Scientist: Dephospho-CoA kinase from Acidaminococcus, an enzyme that completes coenzyme A synthesis, offers a binder an awkward site. One side is greasy, with tryptophan, phenylalanine, leucine and alanine on helices. The other is crowded with arginine and lysine, with a few acids among them. How does one small protein satisfy both?

Colleague: By matching each side chain to its own patch of the surface. Keep one caution in mind: every structure here, and every verdict on binding, comes from computation, and nothing has been measured at the bench.

Scientist: The binder is a nanobody, numbered straight along its chain. These are the sequences.
Target: MIIGLTGGIASGKSTVSAYLAQKGIPVFDADRSGWHVEEKGSPCLARLAKRFGEKILMADGRLDRTRLAALAFSSKEATQDLNAIVHGAIKEERDAFLRLHKDDSLVVIDAPLLLEGHWESVCDEVWLVFIPEEEQVRRAMKRSGITRKEVLMRIRRQMPLVEKRKMADVIIDNSQTLEALYEQVDQALMKALERASTMENEKFS
Starting nanobody: QVQLQESGGGLVQAGGSLRLSCAVSGILIFYANLYWYRQAPGKQRELVAIIDHGGRIEYADSAKGRFTISRDNTKNTVYLQMDNLKPEDTAVYYCNAERGEGDYWGQGTQVTVSS

Colleague: In the starting model, the first binding loop, CDR1, covers the target's greasy patch around Trp35, Ala69 and Phe73. CDR2 and CDR3 reach the basic side, including Arg154 and Arg157. That is the first template.

Scientist: Begin in CDR1, with arginine in place of Ile27. What happens?

Colleague: That mutation is predicted to diminish binding severely, so the template stays as it was. Ile27 rests against the target's Trp35 in the template, while the arginine version gives no bound arrangement the model trusts. Probably a charged side chain is a poor substitute for a greasy one beside that tryptophan.

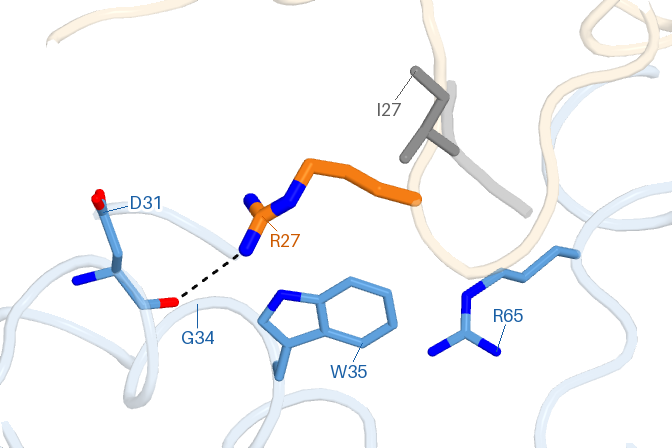
Arginine in place of Ile27, with the old side chain in gray, the new one in orange, and the target's Asp31, Gly34, Trp35 and Arg65 in blue. Only one of the repeated predictions is pictured each time, with dashes for its possible hydrogen bonds; only those that persist from model to model count as bonds in the text.

Scientist: Now CDR3, with glycine in place of Asn96.

Colleague: This one is predicted to boost binding, and it becomes the new template. The contacts don't explain why: Asn96 hydrogen-bonds to the target's Arg154, and Gly96 has no lasting contact at all. Evidently that hydrogen bond isn't essential in the model.

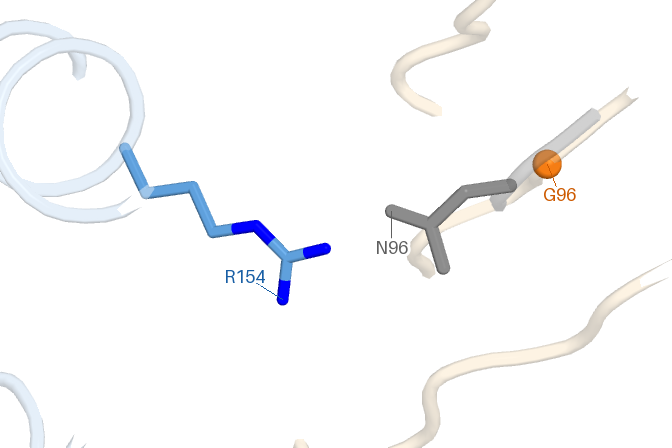
Glycine in place of Asn96, shown with the target's Arg154.

Scientist: With Gly96 in place, consider phenylalanine in place of Leu28, back in CDR1.

Colleague: Predicted binding hardly moves, so the template is kept. Leu28 already lies against Arg65, Ala69 and Phe73 of the target, and Phe28 keeps all three and adds Leu68. Elsewhere, the binder's Tyr35 loses Arg154, and its Leu47 trades Met153 for Lys149. Perhaps the wider greasy contact is offset by those losses.

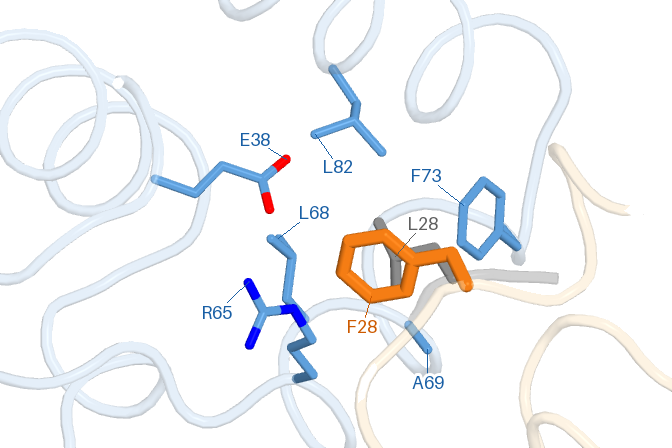
Phenylalanine in place of Leu28, with the target's Glu38, Arg65, Leu68, Ala69, Phe73 and Leu82.

Scientist: The next design carries two CDR1 mutations: tyrosine in place of Phe30 and glutamine in place of Asn33.

Colleague: Together they are predicted to leave binding about where it was, and neither is carried forward. Tyr30 touches the same target residues as Phe30 did, Phe73 and Thr79. Gln33 gains a hydrogen bond to Arg157, which Asn33 only grazes, but Tyr35 loses its contact with Arg154. The new bond may simply be paid for by the lost contact.

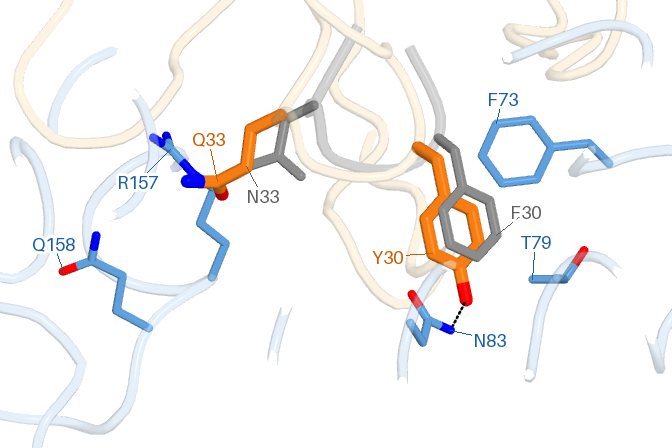
Tyrosine in place of Phe30 and glutamine in place of Asn33, with the target's Phe73, Thr79, Asn83, Arg157 and Gln158.

Scientist: What about Tyr35 itself, with isoleucine in place of Tyr35?

Colleague: No real change in binding is predicted, and the template stands. The tyrosine lies against Arg154, whereas Ile35 only brushes Glu150 and Arg154. The neighboring Tyr37 also loses its hydrogen bond and packing with Glu150. In return, the binder's Arg45 side chain bonds to the backbone of Ser144, and Glu101 meets Pro112. These gains and losses plausibly cancel.

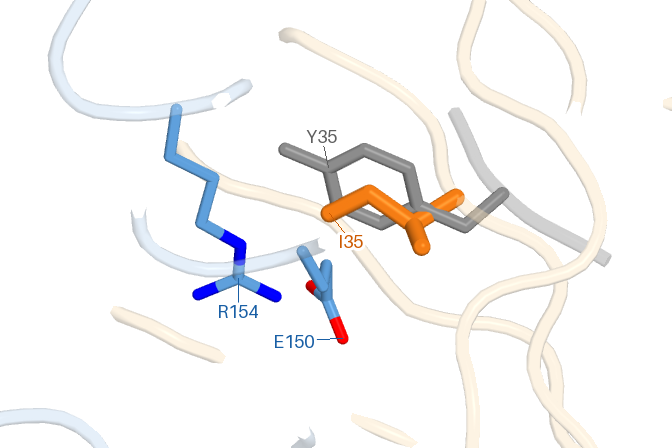
Isoleucine in place of Tyr35, with the target's Glu150 and Arg154.

Scientist: Then take tyrosine in place of Phe30 by itself, with Asn33 left alone.

Colleague: Alone, it is predicted to boost binding, and Tyr30 joins the template. Its listed contacts, Phe73 and Thr79, are the same as phenylalanine's, so they don't account for the gain. The comparison is still useful: on this same template, adding Gln33 erased the predicted benefit, despite its extra hydrogen bond.

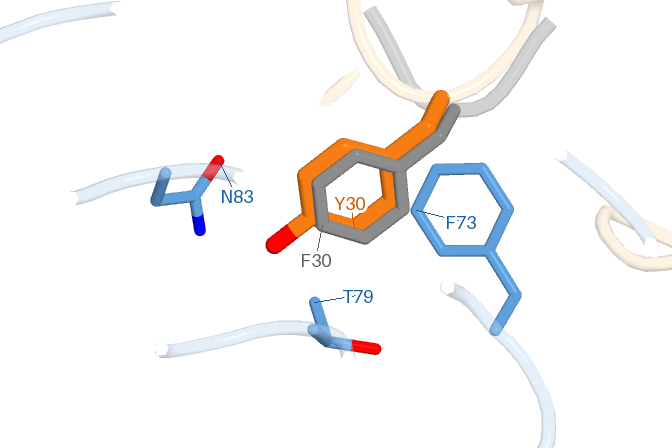
Tyrosine in place of Phe30, with the target's Phe73, Thr79 and Asn83.

Scientist: The next design pairs glutamate in place of Tyr35 with aspartate in place of Gly100, in CDR3.

Colleague: The pair is predicted to diminish binding, so the template doesn't change. Glu35 does form a salt bridge with Arg154, but it also sits against Glu150, another acid. Asp100 likewise comes up against the target's Asp31, which Gly100 merely grazes. Repulsion between like charges is a likely cost at both places, though the design can't say which mutation matters more.

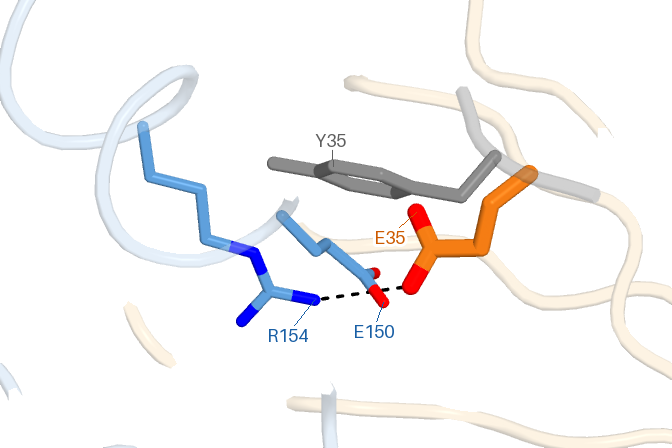
Glutamate in place of Tyr35, with the target's Glu150 and Arg154.

Scientist: Another pair: arginine in place of Tyr30, and alanine in place of Ile50 in CDR2.

Colleague: Binding is predicted to diminish drastically, and both mutations are dropped. In the template, Tyr30 covers Phe73 and Thr79 while Ile50 fills in against Met153 and Arg157. With both replaced, the model finds no bound arrangement it can stand behind. Losing an aromatic ring and a greasy side chain together may be too much, but the blame can't be divided.

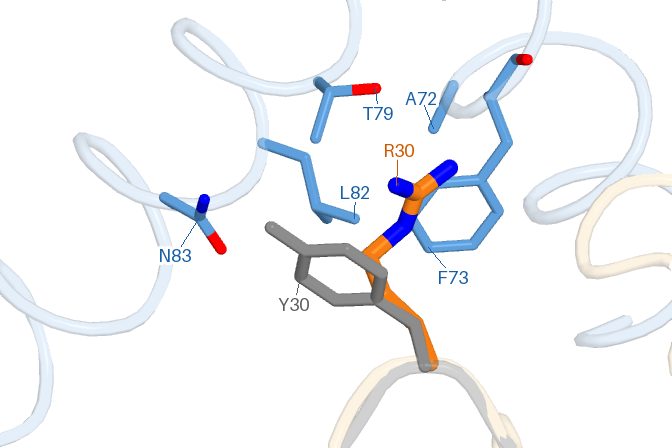
Arginine in place of Tyr30, laid onto the earlier design's pose, with the target's Ala72, Phe73, Thr79, Leu82 and Asn83.

Scientist: At the start of CDR1, put isoleucine in place of Gly26 and aspartate in place of Ile27.

Colleague: That design is also predicted to diminish binding drastically, and the template remains. Gly26 lightly touches Trp35 and Arg65, and Ile27 rests on Trp35; after the change, no credible bound pose survives. An acid where a greasy side chain met tryptophan is a reasonable suspect, but the added bulk at position 26 could contribute as well.

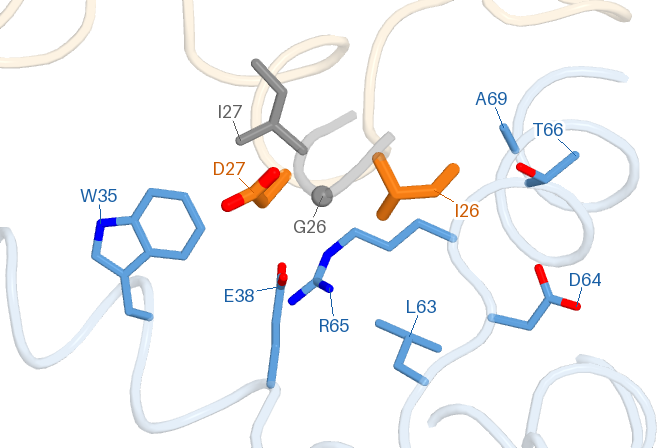
Isoleucine in place of Gly26 and aspartate in place of Ile27, laid onto the earlier design's pose, with the target's Trp35, Glu38, Leu63, Asp64, Arg65, Thr66 and Ala69.

Scientist: In CDR2, how does asparagine in place of Asp52 fare?

Colleague: It is predicted to diminish binding, so Asp52 stays. Oddly, Asn52 sits more firmly against Arg157 than the aspartate does in this template. What it lacks is the negative charge, and that is probably what counts beside an arginine.

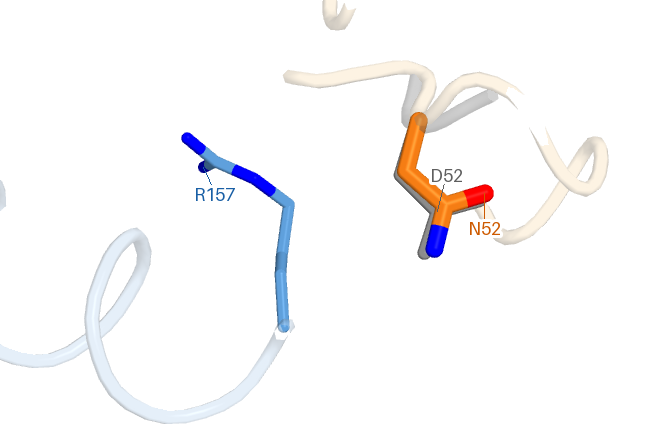
Asparagine in place of Asp52, with the target's Arg157.

Scientist: Next, valine in place of Gly26 together with serine in place of Arg99, in CDR3.

Colleague: A severe drop in binding is predicted, and neither mutation is kept. Gly26 lies close to Trp35 and Arg65, and Arg99 rests on Trp35 from another side. With both altered, the model has no bound pose it trusts. Extra bulk at 26 and a shortened side chain at 99 could each harm the fit, and nothing here separates them.

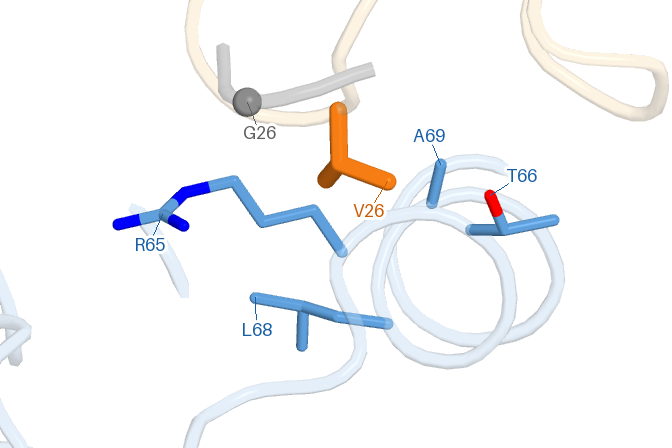
Valine in place of Gly26, laid onto the earlier design's pose, with the target's Arg65, Thr66, Leu68 and Ala69.

Scientist: Phenylalanine in place of Leu28 returns, now alongside histidine in place of Gly102 in CDR3.

Colleague: This pair is predicted to boost binding, and both mutations enter the template. Phe28 again reaches Leu68 as well as Arg65, Ala69 and Phe73, while His102, like the glycine before it, has no lasting contact. The whole pose shifts: Tyr35 now meets Glu150, and Tyr37 swaps its contacts with Glu150 and Arg154 for Ile146 and the backbone of Thr147. Tyr31 also lets go of Leu82. Phe28 alone made little difference on an earlier template, so the credit stays with the pair.

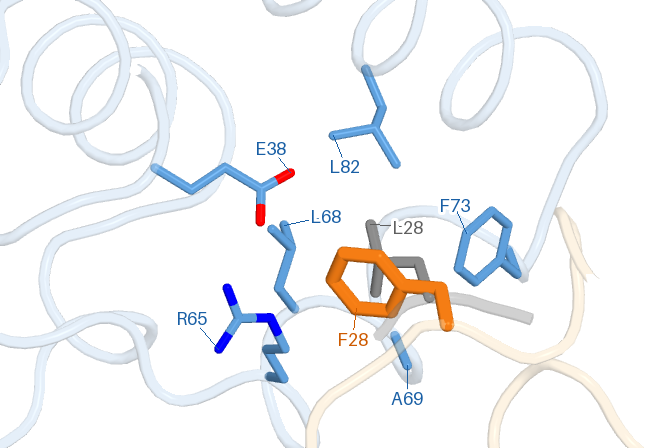
Phenylalanine in place of Leu28, with the target's Glu38, Arg65, Leu68, Ala69, Phe73 and Leu82.

Scientist: In that shifted pose, try lysine in place of Tyr35.

Colleague: The mutation is predicted to boost binding, and Lys35 is carried forward. Tyr35 only lies against Glu150; Lys35 keeps that contact and adds a salt bridge. The opposite charges probably outweigh the nearness of Arg154, which is positive like the lysine. Two binder acids also find partners, Glu98 with Arg154 and Glu101 with Arg143, while Thr74 loses its packing against Ala70.

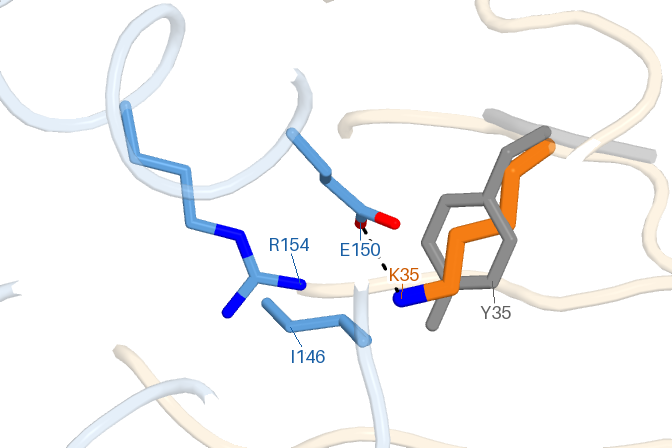
Lysine in place of Tyr35, with the target's Ile146, Glu150 and Arg154.

Scientist: Back to position 30, with serine in place of Tyr30.

Colleague: Serine there is predicted to diminish binding, so the tyrosine stays. Ser30 still touches Phe73 but no longer Thr79, most likely because it is small and has no ring. The charged contacts rearrange too. Glu98 moves from Arg154 to Arg157, Asp52 loses its salt bridge with Arg157, and Glu101 gives up a hydrogen bond to the backbone of Ala10.

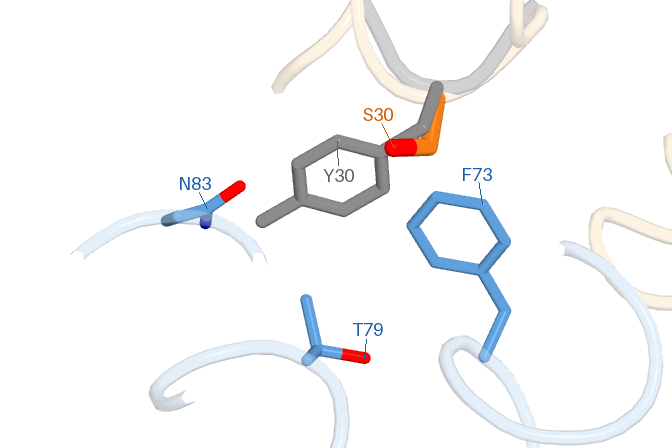
Serine in place of Tyr30, with the target's Phe73, Thr79 and Asn83.

Scientist: And phenylalanine in place of Tyr59, at the end of CDR2?

Colleague: Predicted binding is essentially unchanged, and the template keeps Tyr59. Residue 59 holds Lys149 through its own backbone, and that hydrogen bond survives. Since the side chain isn't making the contact, losing its hydroxyl presumably costs little.

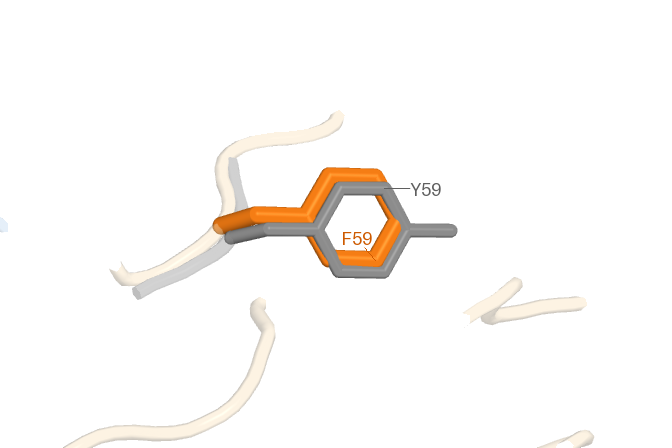
Phenylalanine in place of Tyr59, with no target residue close enough to be drawn.

Scientist: One more pair: arginine in place of Ile27 and tyrosine in place of Asp52.

Colleague: They are predicted to diminish binding drastically, and the template is retained. Ile27 gives up its place on Trp35, and Asp52 its salt bridge with Arg157 and its contact with Met153. No reliable bound pose is left. Arg27 was enough to cause such a collapse alone on the starting design, so it probably weighs heavily here, while the effect of Tyr52 remains unknown.

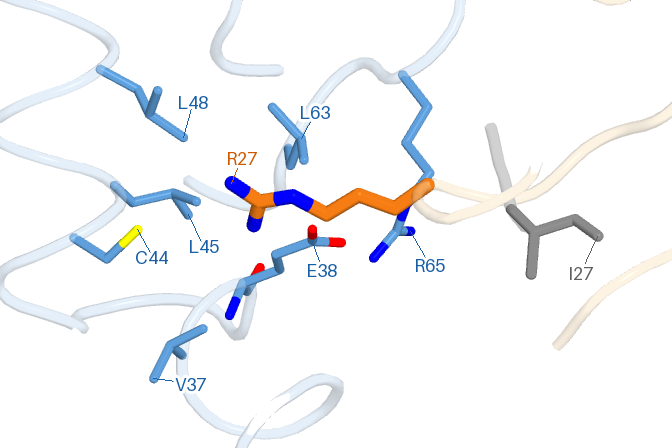
Arginine in place of Ile27, laid onto the earlier design's pose, with the target's Val37, Glu38, Cys44, Leu45, Leu48, Leu63 and Arg65.

Scientist: So which design finishes on top?

Colleague: The template with Lys35, which also carries Phe28, Tyr30, Gly96 and His102. It is predicted to bind far better than the starting nanobody, and its modelled interface is confident.
Best design: QVQLQESGGGLVQAGGSLRLSCAVSGIFIYYANLKWYRQAPGKQRELVAIIDHGGRIEYADSAKGRFTISRDNTKNTVYLQMDNLKPEDTAVYYCGAERGEHDYWGQGTQVTVSS

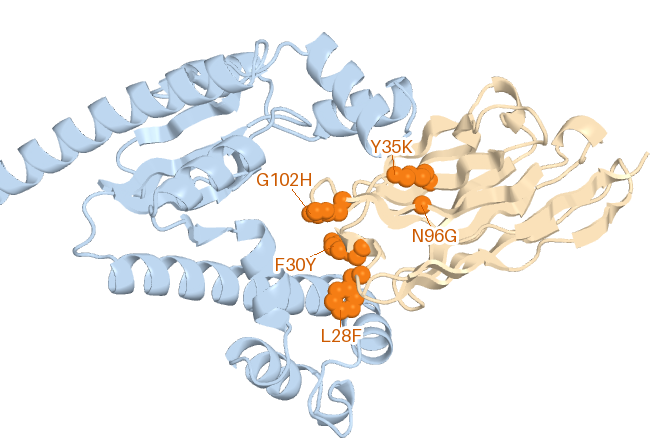
The whole final complex, with the target in pale blue, the binder in pale orange, and the side chains that differ from the start as orange spheres.

Scientist: What, then, does this target want from a binder?

Colleague: Against the greasy patch, the predictions favor greasy and aromatic side chains. Position 27 should stay isoleucine beside Trp35, since arginine fails there alone and both charged replacements fail in pairs. Position 30 favors tyrosine over phenylalanine, and serine is worse. Phenylalanine at 28 suits the surface around Leu68 and Phe73, although its gain came only together with His102.

Scientist: And on the charged side?

Colleague: There, charge has to be placed residue by residue. Position 52 favors aspartate facing Arg157, and neutral asparagine falls short. Position 35 favors lysine facing Glu150. Isoleucine there is merely neutral, and glutamate did poorly, though alongside Asp100. Glu98, Glu101 and Asp103 meet Arg154 and Arg143 in the final model, which makes them sensible to keep, but they were never tested.

Scientist: What should a designer avoid?

Colleague: Charge against Trp35, and acids crowding Asp31 or Glu150. Bulk at Gly26 is also suspect, though it was only tried in pairs. Nor should hydrogen bonds be counted as automatic gains: Gly96 is favored despite losing one, and Gln33 added one without any predicted benefit.